The target is alkaline-shock protein from Bacillota, or possibly one domain of it.

Target sequence: MSENYISCKAENGSINISEEVISAMVRTAVTEVEGVAGISNTTTGEIAELIGIKSMSKGITVQIIDDTVKVDVIILVRYGCNIVNVAREVQNSVGEVVQAVTGIEKAEINVHVSGVAFEK

Starting minibinder: NEEEKEEKEIILKIILRRLLILIFIFKRYINKDKKIMKKIFEKMEKAAEELRKLAKEMGDPFLVEIEIYPN

Here is the predicted structure of the unmutated complex.
Amino acid sequence: MSENYISCKAENGSINISEEVISAMVRTAVTEVEGVAGISNTTTGEIAELIGIKSMSKGITVQIIDDTVKVDVIILVRYGCNIVNVAREVQNSVGEVVQAVTGIEKAEINVHVSGVAFEK
Amino acid sequence: NEEEKEEKEIILKIILRRLLILIFIFKRYINKDKKIMKKIFEKMEKAAEELRKLAKEMGDPFLVEIEIYPN
């Protein structure tokens, strides 16, 4: 499967951005959302079965198939924050990054909360 | 040693944010002004080079892959 994510073409060139760079941009967006304590590296249990263990690179997976992008992120939510609201904000922020970079409109952003962090 | 790692992570975030902004500008100005597009490509290539150098310094090869076609 091709790893080239050509966002735009111009008369004097085009931009090809790898999945690894996209994953790094997603990680930055996730960590900037208020209420996110971190991204989980946990690759065992029920979450690993849902995503597939070899796709769990530092708690983020990016899959691009034809017209769709599927992103799975595993996060820790800060104690005292509304988990559903934090997850929704992560979903929105990641979706914006993915659409800006890839130009693909059919993005599926799945946010998995693995736990709550007691550090403020 | 840990201060150096934290410093590099901050620099990494700055480079990645800069690159994301450049991509956003690129899409707004695509095929509208060749001089602006050339400057955008030059800045993206410079950011990509900084990213590649930083990834090697961090010893983390998963951050190395970005291709921008300059001209």

Every structure and binding effect described here comes from a computer prediction, not a laboratory test.

## Trial 1: Positions 23 and 27

Swapping the binder's Ile23 to Phe and Lys27 to Arg is expected to strengthen the complex greatly. Both sit in its first helix. Ile23 touches only target Ile17, while the larger ring also reaches Ile15, Met25, Ala100 and Val101, a greasy patch well suited to it. Arg27 keeps lysine's contact with target Ala100 and adds hydrogen bonds to the backbone there and at Val101. Either swap could drive the gain, and together they become the baseline.

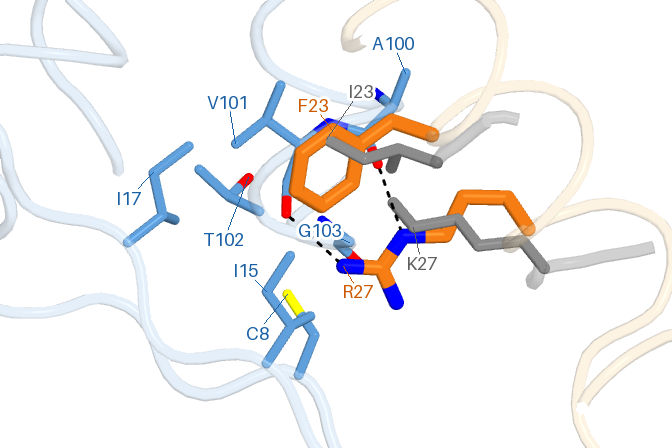
Ile23 to Phe and Lys27 to Arg near target Ile15, Ile17, Ala100 and Val101, with old side chains gray, new ones orange and target residues blue. These views use one predicted model apiece and draw its polar contacts as dashes; the text goes by what most predictions agree on, which may be fewer bonds.

## Trial 2: Positions 23 and 51

With Phe23 to Val and Leu51 to Phe, predicted affinity sinks far below the baseline. No reliable bound arrangement emerges, so there are no new contacts to inspect. Valine may underfill the greasy patch, or a ring may crowd the spot where Leu51, in the binder's second helix, meets target Val21.

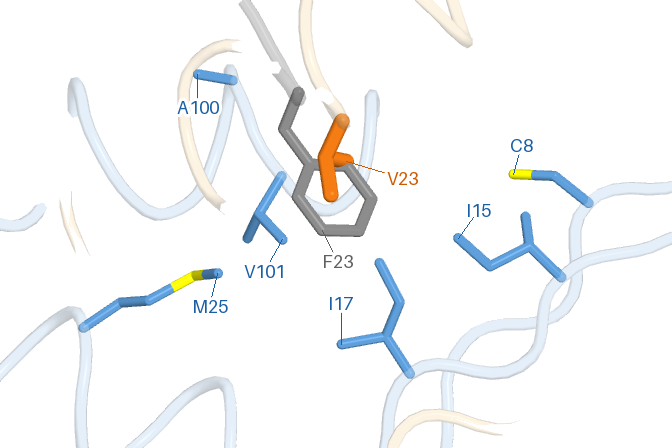
Phe23 to Val, with target Ile15, Ile17, Met25 and Val101.

## Trial 3: Positions 23 and 62

The swaps are Phe23 to Trp and Phe62 to Asp, and the modelled hold on the target is much looser. Trp23 reaches target Ile6 and Cys8 but leaves Met25 and Ala100. In the binder's loop, Asp62 gives up the ring's contacts with target Glu20, Val21 and Ala24, perhaps because Glu20 repels its negative charge.

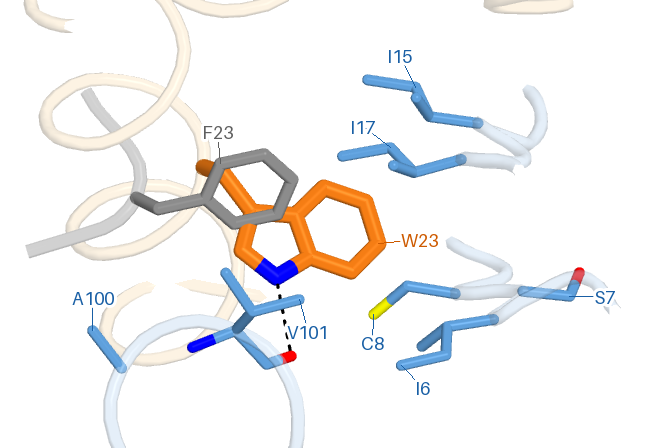
Phe23 to Trp beside target Ile6, Cys8, Ile15 and Val101.

## Trial 4: Positions 63 and 66

If you swap Leu63 to Tyr and Ile66 to Val, predicted binding goes up. Both lie on the binder's strand. Tyr63 retains the contact with target Tyr5 and the backbone pairing with Ser18, and its ring also rests against Asn16, Ile17 and Ser18. Val66 touches target Ile15 just as isoleucine does. The broader tyrosine is a plausible cause, though it is not tested alone. Both swaps join the baseline.

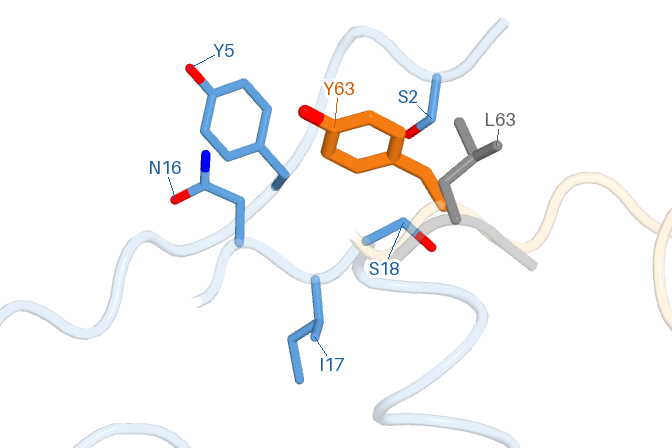
Leu63 to Tyr alongside target Tyr5, Asn16, Ile17 and Ser18.

## Trial 5: Positions 34 and 62

Relative to the baseline, Lys34 to Gln with Phe62 to His is predicted to disfavor complex formation. In the binder's second helix, neutral Gln34 cannot keep lysine's salt bridge to target Glu11. The smaller, more polar His62 holds on to target Val21 but loses Glu20 and Ala24. Either loss could matter.

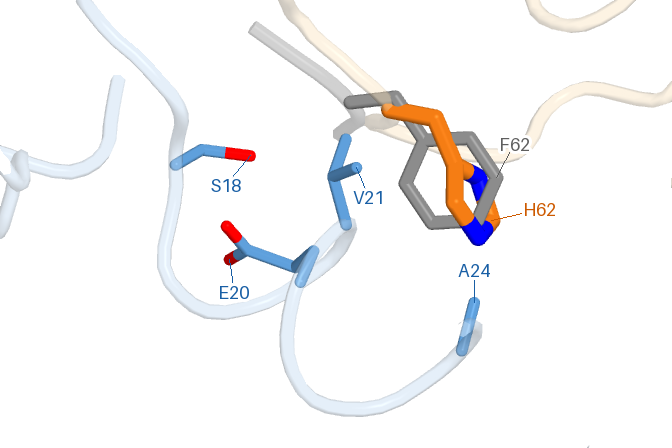
Phe62 to His near target Glu20, Val21 and Ala24.

## Trial 6: Positions 23 and 37

Computed binding under Phe23 to Trp and Met37 to Ser is badly impaired. Tryptophan again gains target Ile6 at the expense of Met25 and Ala100, and binder Arg27 loses its hydrogen bond to target Val101. Met37, in the second helix, only grazes target Ala10 and Asn12, and serine makes no lasting contact. With so little lost there, the oversized ring is the likelier cause.

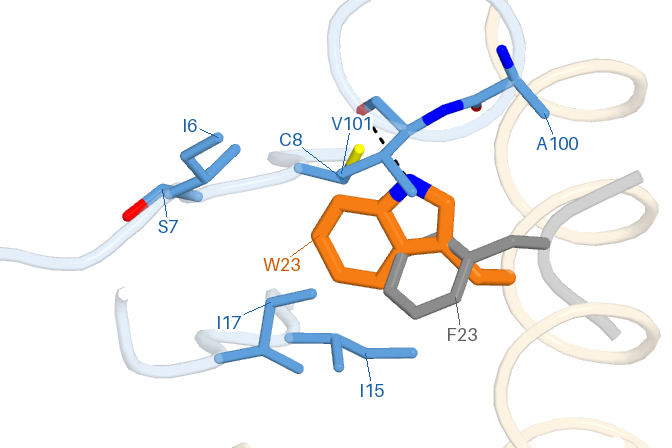
Phe23 to Trp among target Ile6, Cys8, Ile17 and Ala100.

## Trial 7: Positions 24 and 62

Swapping Phe24 to Arg and Phe62 to Met is expected to strengthen the complex. On the first helix, Phe24 lies against target Glu96 and Ala100. Arginine instead forms a salt bridge with that glutamate, which seems a better match for an acidic neighbor. Flexible Met62 keeps target Glu20 and Val21, though not Ala24. The two effects cannot be separated, and both swaps enter the baseline.

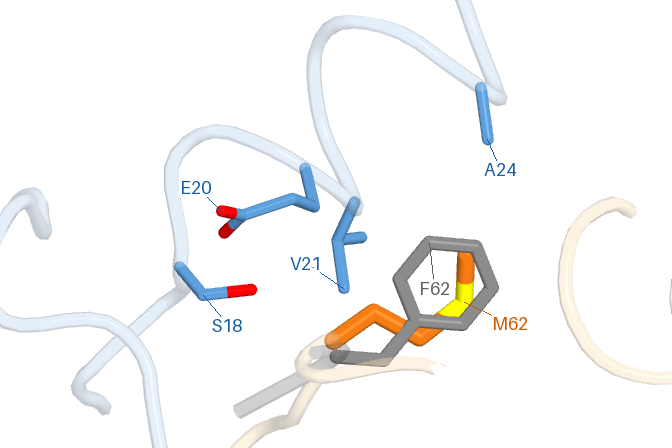
Phe62 to Met next to target Glu20, Val21 and Ala24.

## Trial 8: Positions 27 and 63

The variant with Arg27 to Gln and Tyr63 to His has a predicted affinity far below the baseline. Arginine bonds to the target backbone at Ala100, Val101 and Thr102, at the end of a helix, where positive charge is generally welcome. The shorter, neutral glutamine reaches only Ala100. His63 preserves the strand pairing and touches target Tyr5, but loses the contacts tyrosine now makes with target Met1 and Ser2.

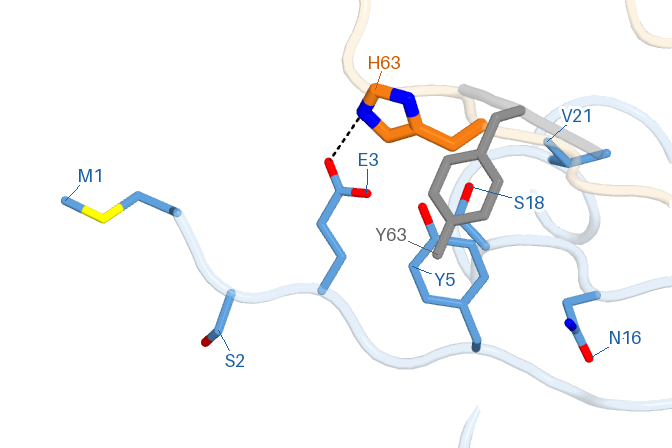
Tyr63 to His, with target Met1, Ser2, Tyr5 and Ser18.

## Trial 9: Positions 16 and 41

Change Leu16 to Gln and Phe41 to Leu, and the binder's modelled grip is much looser. From the second helix, Phe41 spans target Ala10 and Asn12 through Ile15, whereas leucine covers just Asn12 and Gly13. On the first helix, Gln16 keeps target Met25 and adds Ala24 and a hydrogen bond to Thr28. Those additions apparently cannot offset a lost ring, a polar group in a greasy spot, or both.

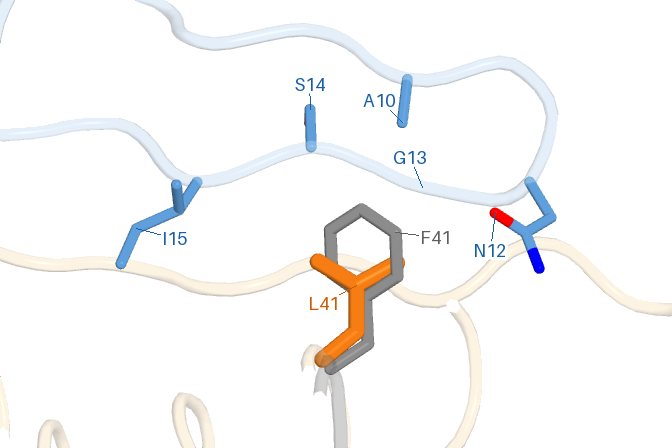
Phe41 to Leu against target Ala10 and Asn12 through Ile15.

## Trial 10: Positions 23 and 27

If you swap Phe23 to Trp and Arg27 to Asn, predicted binding drops sharply. Short Asn27 merely brushes the target and loses arginine's hydrogen bonds. Trp23 makes its own bonds to the backbone of target Ala100 and Val101, without rescuing the design. Tryptophan here has now fared poorly with three different partner swaps, which suggests it fits less well than phenylalanine.

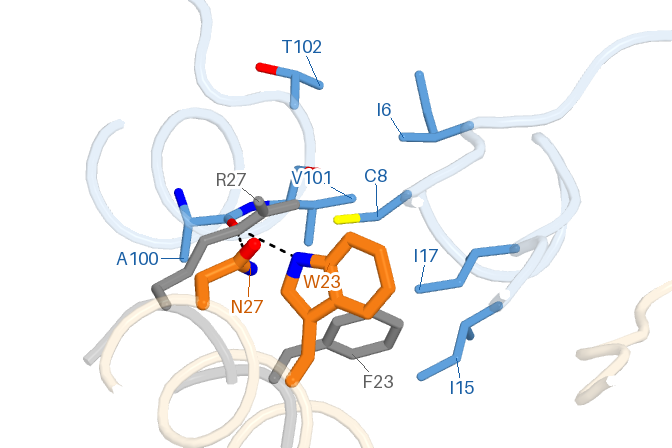
Phe23 to Trp and Arg27 to Asn near target Cys8, Ala100, Val101 and Thr102.

## Trial 11: Positions 31 and 62

Against the baseline, Asn31 to Phe with Met62 to Ile seems to disfavor the modelled complex. The binder's loop residue Asn31 skims target Glu11, and phenylalanine finds no stable partner there. Ile62 keeps target Val21 but loses Glu20, as histidine does, possibly because its branched side chain lacks methionine's reach.

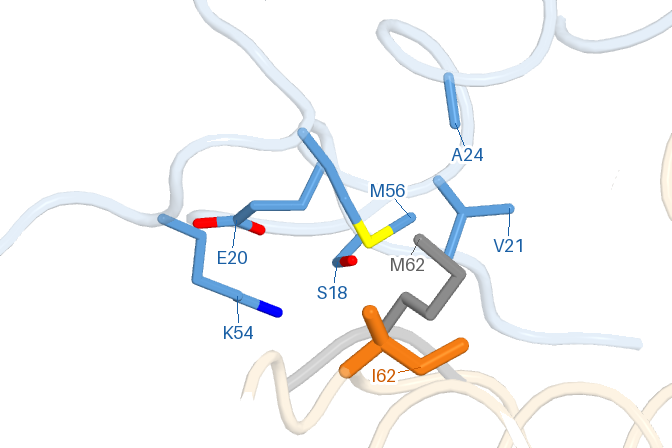
Met62 to Ile beside target Glu20, Val21 and Ala24.

## Trial 12: Positions 20 and 64

Binding under Leu20 to Ile and Val64 to Ser is predicted to be severely impaired. In the first helix, Ile20 meets the same target residues as leucine, Met25 and Val97. Ser64, however, loses target Val21, and neighboring binder Tyr63 loses its backbone bonds to target Ser18. Serine favors strands less than valine does, so this end of the pairing may be fraying.

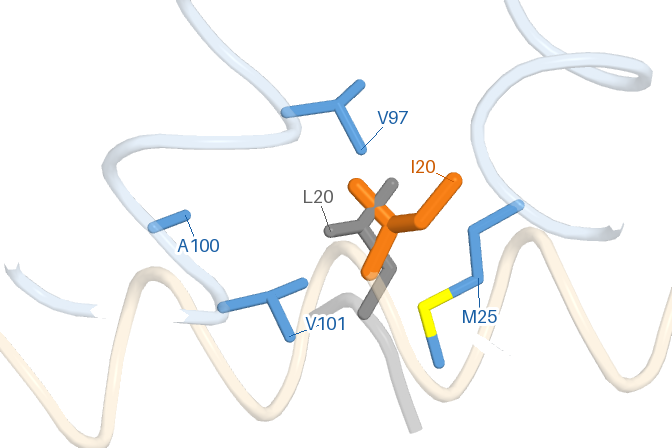
Leu20 to Ile, with target Met25 and Val97.

## Trial 13: Positions 51 and 61

Swapping Leu51 to Met and Pro61 to Leu is expected to weaken the complex. Met51 sits more fully against target Val21 than leucine does, and Leu61 keeps proline's contact with target Glu20, so the contacts do not explain the result. One possibility is that rigid proline helps shape the binder's loop.

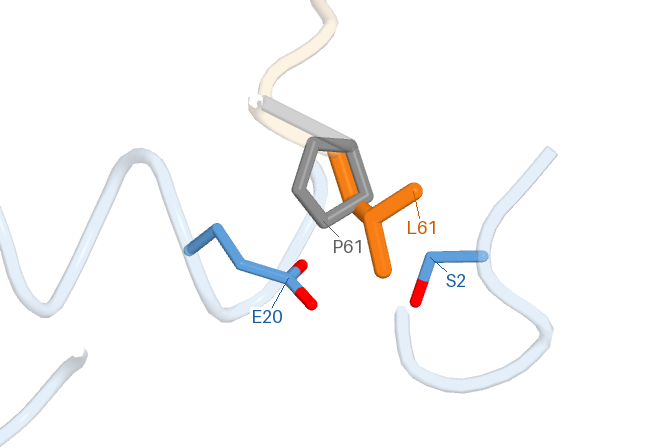
Pro61 to Leu near target Ser2 and Glu20.

## Trial 14: Positions 26 and 66

With Phe26 to Val and Val66 to His, computed affinity falls far below the baseline. Phe26 reaches from the first helix to target Ala10 and Ile15. Valine holds neither, and binder Ile30 also loses target Ala10. His66 still touches target Ile15, but sets a polar ring against a hydrophobic side chain, which may add to the cost.

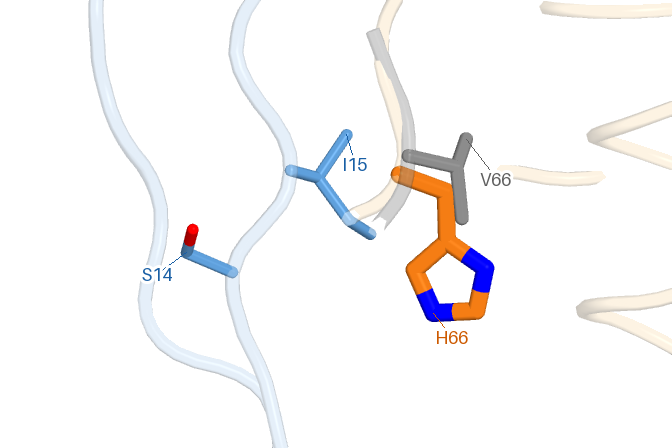
Val66 to His alongside target Ser14 and Ile15.

## Trial 15: Positions 16 and 26

The swaps are Leu16 to Glu and Phe26 to Tyr, and the predicted hold is looser. Charged Glu16 touches target Ala24 instead of Met25. Tyr26 trades target Ala10 and Ile15 for Cys8 and a hydrogen bond to the Lys9 backbone. Both swaps add polarity where the target appears to prefer plain hydrocarbon.

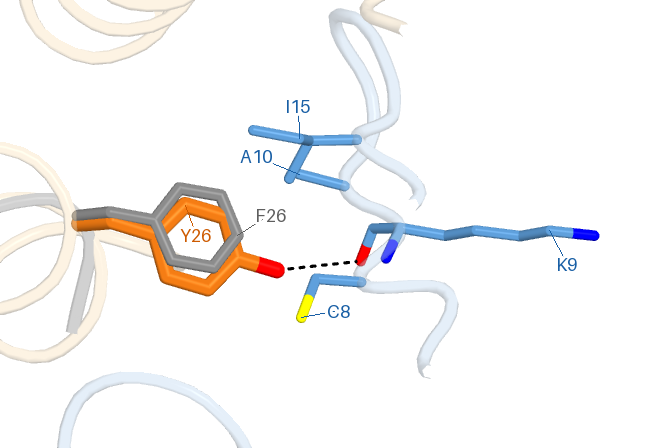
Phe26 to Tyr among target Cys8, Lys9, Ala10 and Ile15.

## Trial 16: Positions 41 and 67

If you swap Phe41 to Val and Glu67 to Lys, binding is expected to go down. Val41 loses the ring's whole footprint, and the binder's Phe26, Ile30 and Met44 shed contacts too. Lys67 keeps the backbone bond to target Ser14 despite the reversed charge, so the missing ring is the likelier explanation.

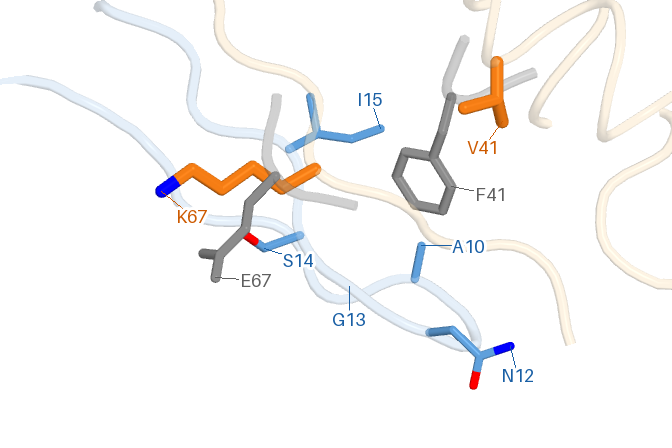
Phe41 to Val and Glu67 to Lys, with target Ala10 and Asn12 through Ile15.

## What this target wants

The best design overall is the baseline from trial 7, predicted to bind far better than the start. It carries Ile23 to Phe, Phe24 to Arg, Lys27 to Arg, Phe62 to Met, Leu63 to Tyr and Ile66 to Val.

Final sequence: NEEEKEEKEIILKIILRRLLILFRIFRRYINKDKKIMKKIFEKMEKAAEELRKLAKEMGDPMYVEVEIYPN

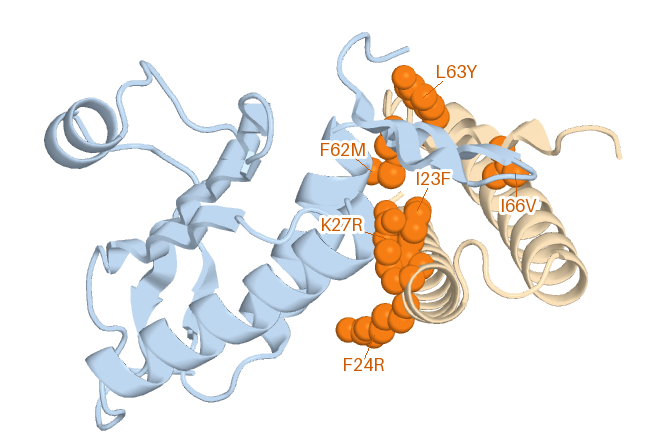
The final complex, with the target pale blue, the binder pale orange and side chains that differ from the start as orange spheres.

Because the swaps come in pairs, each preference is an inference. The predictions favor a hydrophobic center, with binder Phe23 on target Ile15, Ile17 and Val101, and binder Phe26 and Phe41 over target Ala10 and Ile15. The binder's Leu16 and Leu20 cover target Met25. Around this center they favor arginines: binder Arg27 bonds to the target backbone from Ala100 to Thr102, while binder Arg17 and Arg24 pair with target Glu32 and Glu96.

They also favor a binder strand whose backbone pairs with target Ser14, Asn16 and Ser18. It carries Tyr63, Val64 and Val66, and is preceded by Pro61 and a nonpolar residue at 62 long enough to reach target Glu20 and Val21.

The choices to avoid, on these predictions, are smaller side chains at binder positions 23, 26, 27 and 41, tryptophan at 23, and polar replacements at 16, 26, 62, 64 and 66. In these variants, a new hydrogen bond does not appear to repay the loss of good hydrophobic packing.